Student: The target is the HTH-type transcriptional repressor KstR, and the binder is a 68-residue minibinder.
Target sequence: MSRIIDNPRELILSKSKEILYNEGYSALNMRNVAKACQIALGTIYNYFPTKKELVMEMMIDYWKKYFLILDSIKHSDGDLYYKLEKIFNELSNFIKTFKEVWLKPELCDTSEFIQSGLEKQYLYMSELIRIIENILSSDTYYTNSELNKRLSSNEIASFIVVNFISMIQMPFFKYESFEKLLKAFLK
Starting binder sequence: EFSNKELIEISASFIRSAGESLLENSGGKLSPEAKEFAENLIKLADKLLEIVAEDDDEDDEDRERARS

In silico complex, binder last:
């Protein structure tokens, strides 16, 4: 007798994430996932026909949950600079985990994956820029700045995002130095 | 240590490189929206350099006024 599970797709994704993060890609197989979920192997295949499809959906879920965290920061209490530092720290953690878990040769073996990665880079940068743009537009001191008369909120958000990514990938200068620059720049 | 002008110039270099990398790595296969995004980053790099150049002119004017 099969058990009733409220959201089998979410359970499968959650348990697969635990296996991948704790035991690595070689431990992620459909039989281990079925055991961890306490459901039949055939049921796993009904939701995810292949391991590659499961891994792709796990990556999509990873990005979705990251942006939920950023949306939470956007809506939190705190000024512009508090929110920007929290976003930078979350982006640093996200990129580190992405490199350690998701940028593996076993996962990146097709031209379709490479082409999809370039379009995903654009989409993810654009979404991060929109979140920061909304934070900027909600800040009264920023909206009255002289710089906002010369650069749009989108352009300033783009400046911030590219510098965040650059500092994480090549830590040329400390976040504190960038924050001091930004405070002077937005004055 | 870098001055604010130098940091903005370095930042403009990063932004230009990001836009150019998106265009080069696509092999011409970017959507029109992604291509426009990349081109707008390159334009932003130019705007940042213009702003920094104008601030230098303003600083020189302030020094002349303080001398008088």
């Amino acid at each position: 007798m099969s058990r009733i599970i409220d959201n089998p797709r979410e359970l499968i994704l959650s348990k697969s994430k635990e296996i991948l993060y704790n035991e690595g890609y070689s431990a992620l197989n459909m039989r281990n996932v079925a055991k961890a979920c306490q459901i039949a192997l055939g049921t796993i295949y009904n939701y995810f026909p292949t391991k590659k499809e499961l891994v792709m959906e796990m990556m999509i879920d990873y990005w979705k949950k990251y942006f939920l965290i950023l949306d939470s920061i956007k809506h939190s209490d705190g000024d512009l600079y508090y929110k920007l530092e929290k976003i930078f720290n979350e982006l640093s953690n996200f990129i580190k985990t992405f490199k350690e878990v998701w940028l593996k040769p076993e996962l990146c073996d097709t031209s379709e994956f490479i082409q999809s990665g370039l379009e995903k880079q654009y989409l993810y940068m654009s979404e991060l820029i929109r979140i920061i743009e909304n934070i900027l537009s909600s800040d009264t001191y920023y909206t009255n700045s002289e710089l906002n008369k010369r650069l749009s909120s989108n352009e300033i958000a783009s400046f911030i995002v590219v510098n965040f990514i650059s500092m994480i990938q090549m830590p040329f200068f400390k976040y504190e130095s960038f924050e001091k620059l930004l405070k002077a720049f937005l004055k | 240590e870098f001055s604010n002008k130098e940091l903005i110039e370095i930042s403009a270099s990063f932004i230009r490189s990001a836009g150019e990398s998106l265009l080069e790595n696509s092999g011409g296969k970017l959507s029109p929206e992604a291509k426009e995004f990349a081109e707008n980053l390159i334009k932003l790099a130019d705007k940042l350099l213009e702003i920094v150049a104008e601030d230098d002119d303003e600083d020189d004017e302030d020094r002349e006024r303080a001398r008088s």
Every structure and binding effect discussed here is a computer prediction; none has been measured at the bench.
The starting design is the first incumbent. Take the mutant p.Lys29Gln + p.Glu33Thr + p.Phe37Thr, with one change in the loop between the binder's helices and two in helix 2. Up, down or flat for predicted binding?

Tutor: Down, by the prediction. In the incumbent, the binder's Phe37 lies against target residues Tyr122, Met125 and Ile129, Lys29 rests on Gln115, and Glu33 only grazes Tyr122. The mutant has no reliably modelled position on the target, so its new contacts can't be read. Threonine is much smaller than phenylalanine and not aromatic, so losing Phe37 may matter most, but the three changes aren't separated. The incumbent stays.

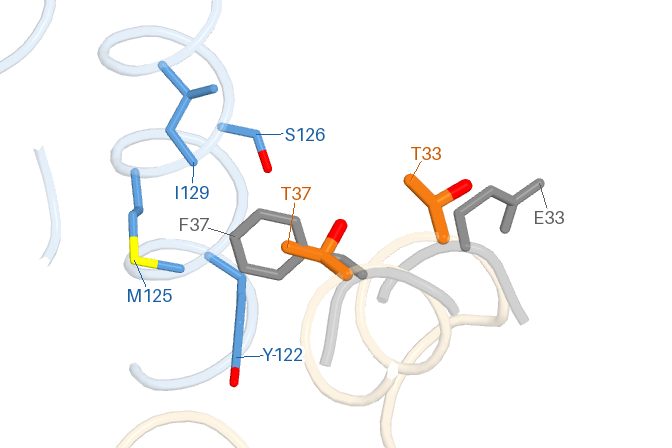
Close-up of p.Phe37Thr and p.Glu33Thr, with the old side chains gray, the new ones orange, and target residues Tyr122, Met125, Ser126 and Ile129 blue. The close-ups each come from a single predicted structure, whose polar contacts are dashed; the text counts only contacts that most of the models share.

Student: Next, p.Ala18Tyr in helix 1 plus p.Asp55Ile in helix 2. Is the interaction with the target likely to be reinforced?

Tutor: No, it is predicted to stay about as it is. Ala18 has only a slight contact with the target's Val162, while Tyr18 hydrogen-bonds to Gln121 and packs against Gln121 and Met125. At the other site, Asp55 lightly touches Arg150, and Ile55 makes no lasting contact. Perhaps the tyrosine's gain is offset by losing a negative charge near the positive Arg150. Neither change is carried forward.

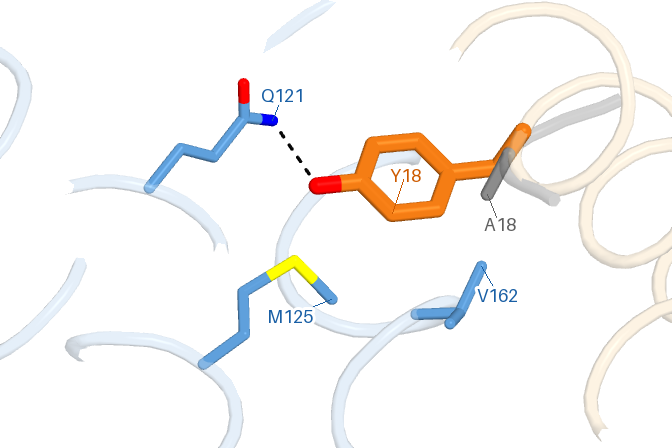
Close-up of p.Ala18Tyr near target residues Gln121, Met125 and Val162.

Student: Would ordering p.Asn4Tyr + p.Leu22Met, both in helix 1, give me a better binder than the incumbent?

Tutor: No, an equivalent one, as far as the prediction goes. Asn4 packs on the target's Leu181; Tyr4 keeps that contact and adds Ala184 and Phe185. Leu22 only brushes Gln121, whereas Met22 packs on Tyr122. Both sites gain contact without a predicted gain in binding, and the contacts don't say why. The starting design remains the incumbent.

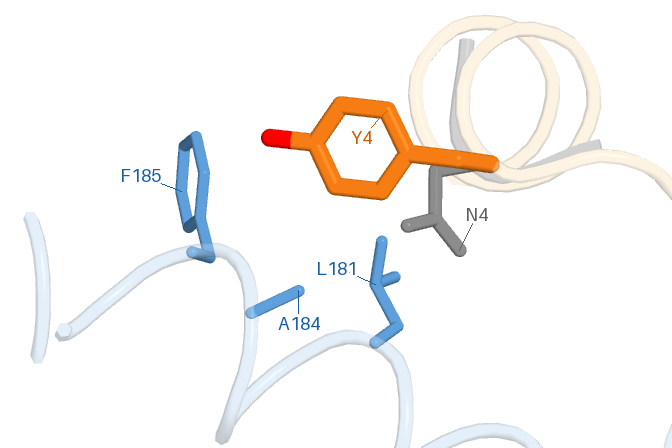
Close-up of p.Asn4Tyr near target residues Leu181, Ala184 and Phe185.

Student: Now three changes along helix 1: p.Ile10Tyr + p.Ala18Tyr + p.Asn25Leu. Does this mutant improve binding to the target?

Tutor: Yes, it is predicted to bind better. Ile10 packs on the target's Phe172; Tyr10 keeps that, adds Phe173, and hydrogen-bonds to Ser166. Tyr18 again bonds to Gln121 and packs on Gln121 and Met125. Leu25 loses Asn25's contact with Leu118, while the unchanged Phe14 gains one with Val162. A tyrosine offers both an aromatic ring and a polar hydroxyl, which may suit this mixed surface. Still, the credit belongs to the set. All three changes enter the new incumbent.

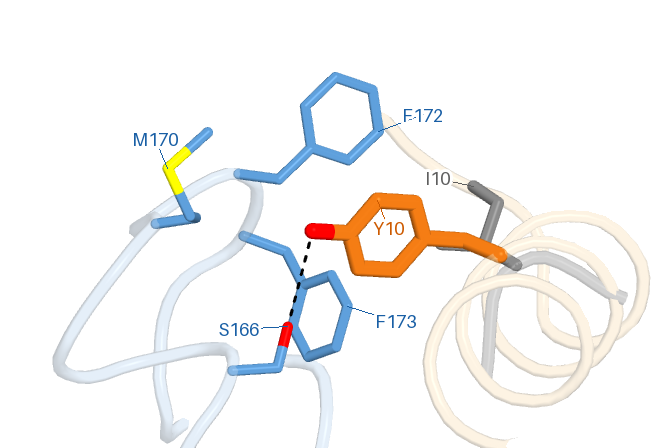
Close-up of p.Ile10Tyr near target residues Ser166, Met170, Phe172 and Phe173.

Student: Building on that, consider p.Phe2Leu near the start of the chain, with p.Ser21Gly and p.Leu22Met in helix 1. Statement: this mutant would impair recognition of the target. True?

Tutor: Not true; recognition is predicted to improve. Leu2 still packs on the target's Phe172, as Phe2 did. Position 21 has no steady target contact with either residue. Leu22's light touch on Gln121 becomes Met22's light touch on Leu118 and Tyr122. The clearer gains are in the unchanged loop: Lys29's backbone hydrogen-bonds to Gln115, and Leu30 packs on Leu118. Those may explain the improvement, though no single change can be credited. All three are carried forward.

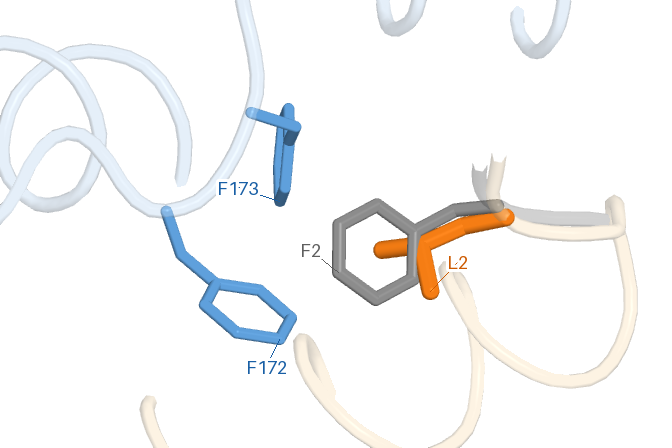
Close-up of p.Phe2Leu near target residues Phe172 and Phe173.

Student: Does p.Phe14Asn + p.Tyr18Phe, in helix 1, with p.Glu58Asp in helix 2, compromise binding relative to the incumbent?

Tutor: No, the prediction has it matching the incumbent. Phe14 packs on the target's Val162 and Ser166; Asn14 keeps only Ser166. Phe18 loses Tyr18's hydrogen bond to Gln121 and its contact with Ile165, but still packs on Gln121, Met125 and Val162. Position 58 touches nothing steadily before or after. Leu41 gains a contact with Val162, which may compensate for some of the loss. The incumbent is unchanged.

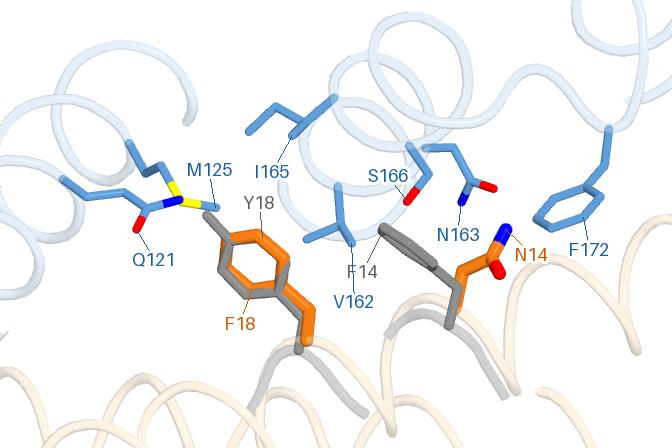
Close-up of p.Tyr18Phe and p.Phe14Asn, with target residues including Gln121, Met125, Val162 and Ser166.

Student: Up, down or flat: p.Phe14Val in helix 1 with p.Glu33Tyr + p.Lys47Leu in helix 2?

Tutor: Down, and by a large predicted margin. Lys47 packs on the target's Leu151 and Glu155 and forms a salt bridge with Glu155; Leu47 keeps only Leu151. Val14 just grazes Val162 and Ser166, where Phe14 packed firmly. Tyr33 stays on Tyr122, as Glu33 did. The loop also loses Lys29's backbone bond to Gln115 and Leu30's contact with Leu118. Leucine has no charge to pair with Glu155, a likely part of the cost, though the changes came together. None is kept.

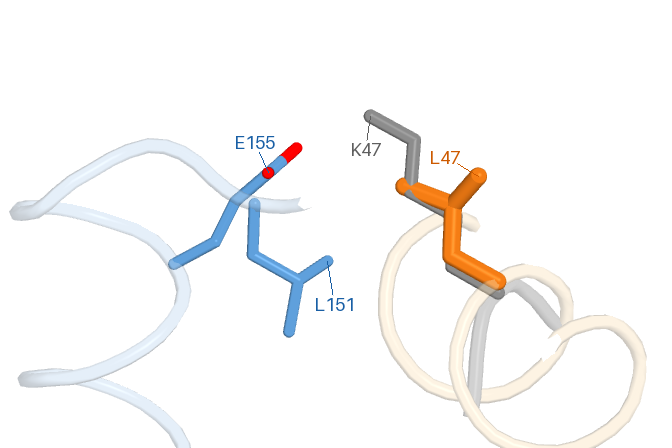
Close-up of p.Lys47Leu near target residues Leu151 and Glu155.

Student: Is the interaction likely to be reinforced by p.Leu7Tyr + p.Ile15Glu, both in helix 1?

Tutor: No, the prediction is that it's undermined. Tyr7 keeps Leu7's contacts with the target's Phe173 and Leu181 and adds Phe178. Leu2 also reaches Phe173, and Lys29 packs on Gln115. Against those gains, Glu15 keeps Ile15's contact with Val162 but loses Phe159. A charged side chain is a poor match for such greasy neighbors, so Glu15 is the likelier problem, though it wasn't tested alone. The incumbent holds.

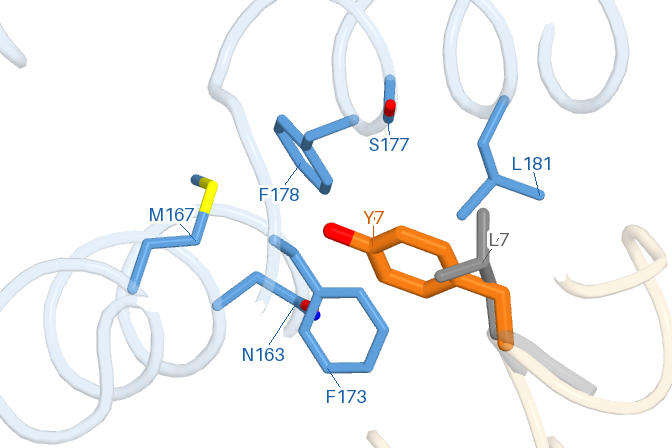
Close-up of p.Leu7Tyr, with target residues including Phe173, Phe178 and Leu181.

Student: Would I get a better binder by ordering p.Leu25Val + p.Leu30Glu + p.Ile51Gly, which fall in helix 1, the loop and helix 2?

Tutor: No, a worse one is predicted. Val25 packs on the target's Leu118, which Leu25 only grazes along with Ile114. But Glu30 gives up Leu30's contact with Leu118, and Gly51 loses Ile51's packing on Arg150 and Leu151. Elsewhere, Ile8 and Leu48 let go of Phe185, and Lys29's backbone bond to Gln115 disappears. Glycine has no side chain to cover the target, which probably contributes. The changes are dropped together.

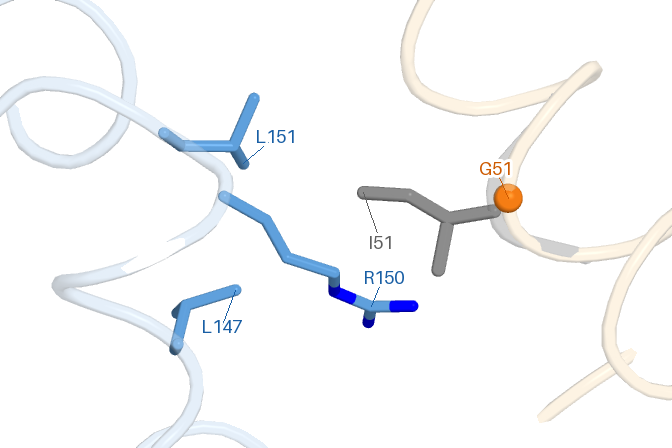
Close-up of p.Ile51Gly near target residues Leu147, Arg150 and Leu151.

Student: Does p.Phe14Leu in helix 1, with p.Leu44Ile + p.Leu48Ile in helix 2, improve binding?

Tutor: No, it is predicted to make binding far worse. Leu14 only skims the target's Val162, Asn163 and Ser166. Ile44 keeps Leu44's contact with Glu155 but loses Ser158 and Phe159. Ile48 actually adds Leu151 to Phe159 and Phe185, and Leu41 gains Val162, while Asn4 loses Leu181. Leucine is smaller than phenylalanine, so weaker cover at position 14 may be one cause among several. The incumbent stands.

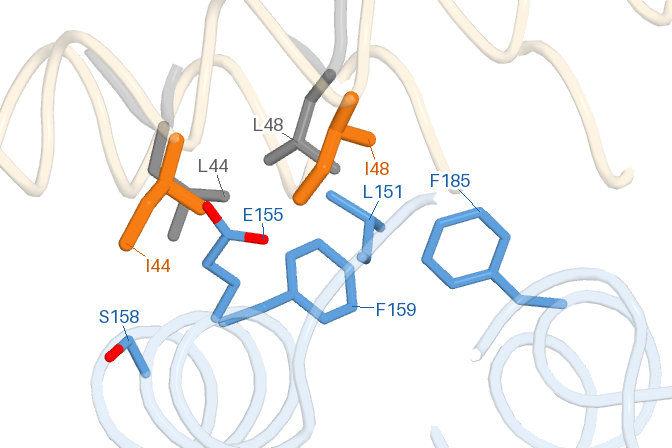
Close-up of p.Leu48Ile and p.Leu44Ile near target residues Leu151, Glu155, Ser158, Phe159 and Phe185.

Student: Statement: p.Leu2Tyr + p.Ile8Met + p.Leu41Thr, at the start of the chain, in helix 1 and in helix 2, would impair recognition. True?

Tutor: True, and the predicted impairment is large. Tyr2 trades the target's Phe172 for Phe173. Met8 keeps Ile8's contacts with Leu181 and Phe185 and adds Phe159. Thr41 retains a faint touch on Val162 but loses the one on Ser158. Among unchanged residues, Asn4 loses Leu181, Tyr10 loses Phe172 and Phe14 loses Val162. Those losses may outweigh Met8's extra contact, but the mutant can't say which change causes them. Nothing is carried forward.

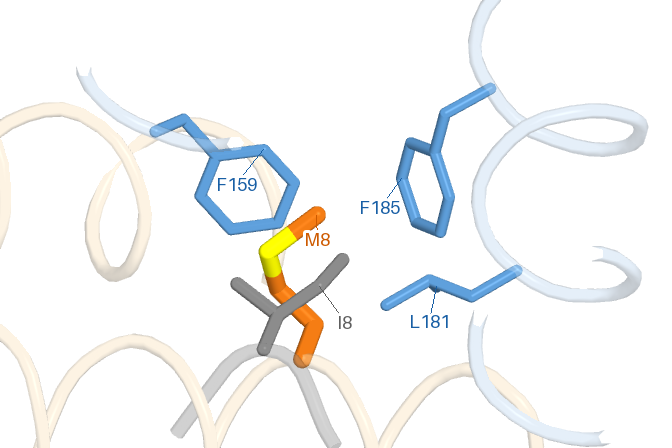
Close-up of p.Ile8Met near target residues Phe159, Leu181 and Phe185.

Student: Does p.Leu25Lys in helix 1, with p.Leu41Val + p.Leu48Phe in helix 2, compromise binding?

Tutor: Yes, severely, according to the prediction. In the incumbent, Leu48 packs on the target's Phe159 and Phe185, while Leu25 and Leu41 make only light contacts. The modelling can't place this mutant dependably, so there are no new contacts to compare. Phenylalanine is bulkier than leucine and may not fit at position 48, but that is a guess about one of three changes. The incumbent remains.

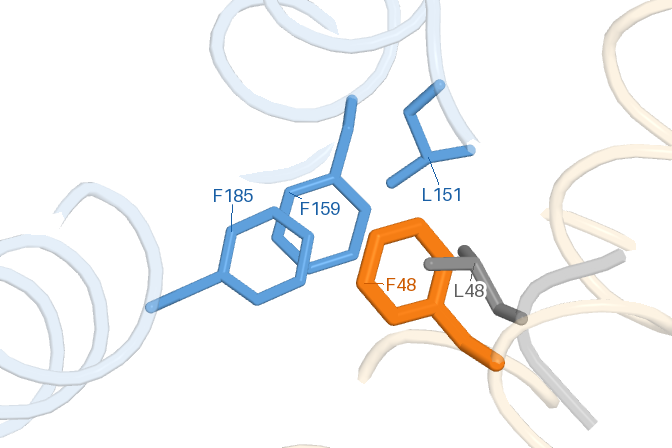
Close-up of p.Leu48Phe near target residues Leu151, Phe159 and Phe185.

Student: Up, down or flat for p.Ile8Leu in helix 1 plus p.Leu49Glu in helix 2?

Tutor: Up, by the prediction. Leu8 keeps Ile8's contact with the target's Phe185 and swaps Leu181 for Phe159. Position 49 has no steady target contact before or after. Meanwhile Ile51 loses Leu151, and Asp55 loses a salt bridge with Arg150. The contacts therefore don't explain the gain, and the two changes aren't separated. Both join the new incumbent.

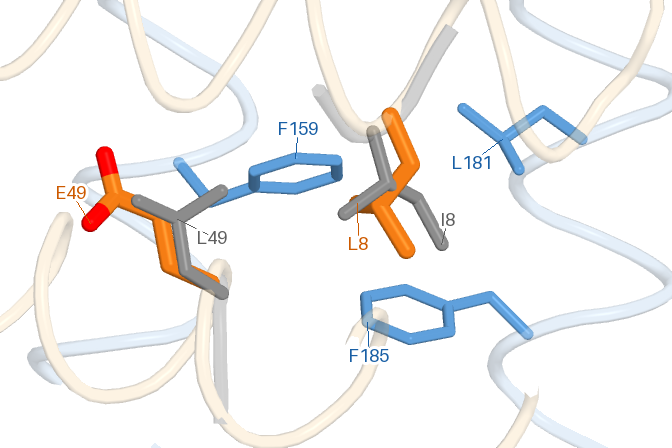
Close-up of p.Ile8Leu and p.Leu49Glu, with target residues Phe159, Leu181 and Phe185.

Student: Is binding likely to be reinforced by p.Glu1His at the chain's start, together with p.Ile15Val in helix 1?

Tutor: No, it is predicted to be undermined. Glu1 hydrogen-bonds to the target's Ser177; His1 makes no steady contact. Val15 keeps Ile15's packing on Phe159 and Val162. Ser11 gains packing on Phe159 and a backbone hydrogen bond to Asn163, and Phe14 exchanges Val162 for Phe173, while Asn4 loses Leu181. Losing the Ser177 bond may count against the mutant, but Val15 is also smaller than Ile15. Neither change is kept.

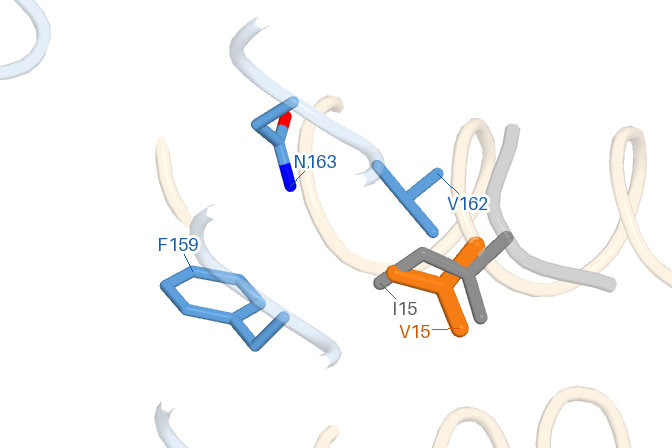
Close-up of p.Ile15Val near target residues Phe159, Val162 and Asn163.

Student: Would ordering p.Glu1Gln + p.Leu41Val + p.Leu48Ile, the last two in helix 2, give me a better binder?

Tutor: No, a far worse one is predicted. Gln1 loses Glu1's bond to the target's Ser177, Val41 loses Leu41's contact with Val162, and Ile48 keeps Phe159 but not Phe185. New contacts from Leu8 to Leu181, Ser11 to Phe159 and Phe14 to Phe172 don't rescue it, and Phe14 also leaves Val162. Valine's shorter side chain may leave Val162 less covered, but the blame is shared. The incumbent is retained.

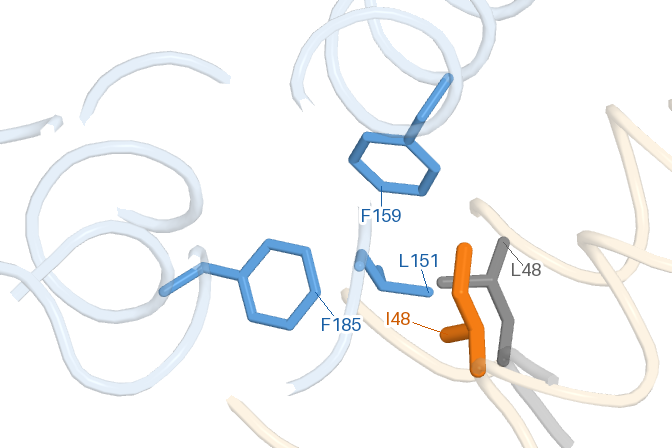
Close-up of p.Leu48Ile near target residues Leu151, Phe159 and Phe185.

Student: Does p.Tyr18His + p.Ser26Ala in helix 1, with p.Glu54Ile in helix 2, improve binding?

Tutor: No, the prediction is worse binding. His18 keeps the hydrogen bond to the target's Gln121 and the packing on Met125, but no longer packs on Gln121 or Val162. Ala26 grazes Leu118 just as Ser26 did. Ile54 loses Glu54's salt bridge with Arg150. Phe14 shifts from Val162 to Phe173, and Ser11 gains Phe159. An uncharged isoleucine can't pair with Arg150, which probably hurts, though His18 may too. These changes are set aside.

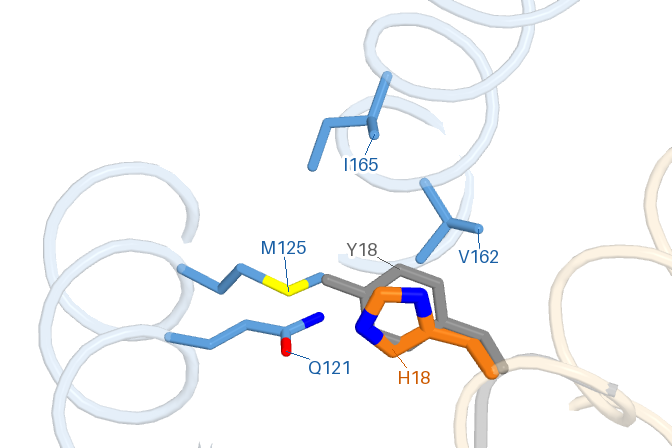
Close-up of p.Tyr18His near target residues Gln121, Met125, Val162 and Ile165.

Student: Which design is the overall best, then?

Tutor: The incumbent made by p.Ile8Leu + p.Leu49Glu. Relative to the start, it also carries p.Phe2Leu, p.Ile10Tyr, p.Ala18Tyr, p.Ser21Gly, p.Leu22Met and p.Asn25Leu. It is predicted to bind far better than the starting design, but whether it really binds is unknown.
Final binder sequence: ELSNKELLEYSASFIRSYGEGMLELSGGKLSPEAKEFAENLIKLADKLEEIVAEDDDEDDEDRERARS

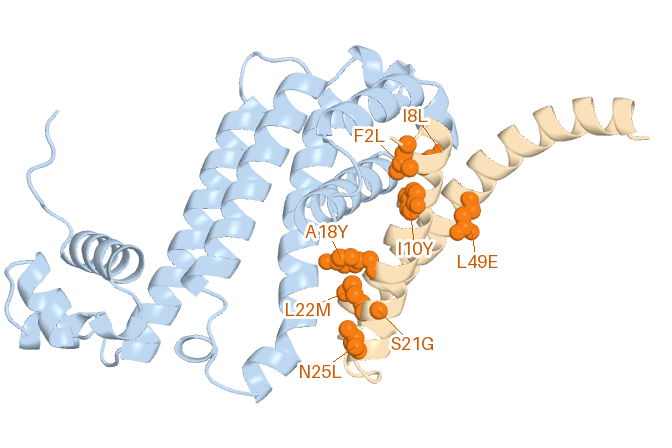
The whole final complex, with the target pale blue, the binder pale orange, and the side chains that differ from the start shown as orange spheres.

Student: What does this target want from a binder?

Tutor: The predictions favor a greasy face on both helices. In helix 1, Leu7, Leu8, Phe14 and Ile15 cover target residues such as Phe159, Val162, Phe173 and Leu181. In helix 2, Phe37, Leu41, Leu44 and Leu48 continue that cover from Tyr122 to Phe185. Position 18 favors a flat aromatic that reaches Gln121 and Met125: tyrosine and phenylalanine look similar in the mutants tried, while histidine appears only in a worse one. Tyr10 arrived with a gain, yet has no steady contact in the final model, so its role is uncertain.

Around that face, charge and polarity need partners. The predictions favor keeping Lys47 opposite Glu155, Glu54 opposite Arg150, and Glu1 near Ser177. In the loop, Leu30 covers Leu118 and Ser31 hydrogen-bonds to Glu119.

As for what to avoid, be wary of a charge at positions 15 or 30, glycine at 51, or the smaller Val or Leu at 14. Asn14 was tolerated alongside Phe18, so that site isn't absolute. Even similar greasy swaps, such as Ile44, Val41, and Ile or Phe at 48, appear only in mutants predicted to be far worse. All of these came in combinations, so they are cautions rather than proven faults. Finally, more contacts don't guarantee better predicted binding: Tyr4 and Met22 together added several and left it flat.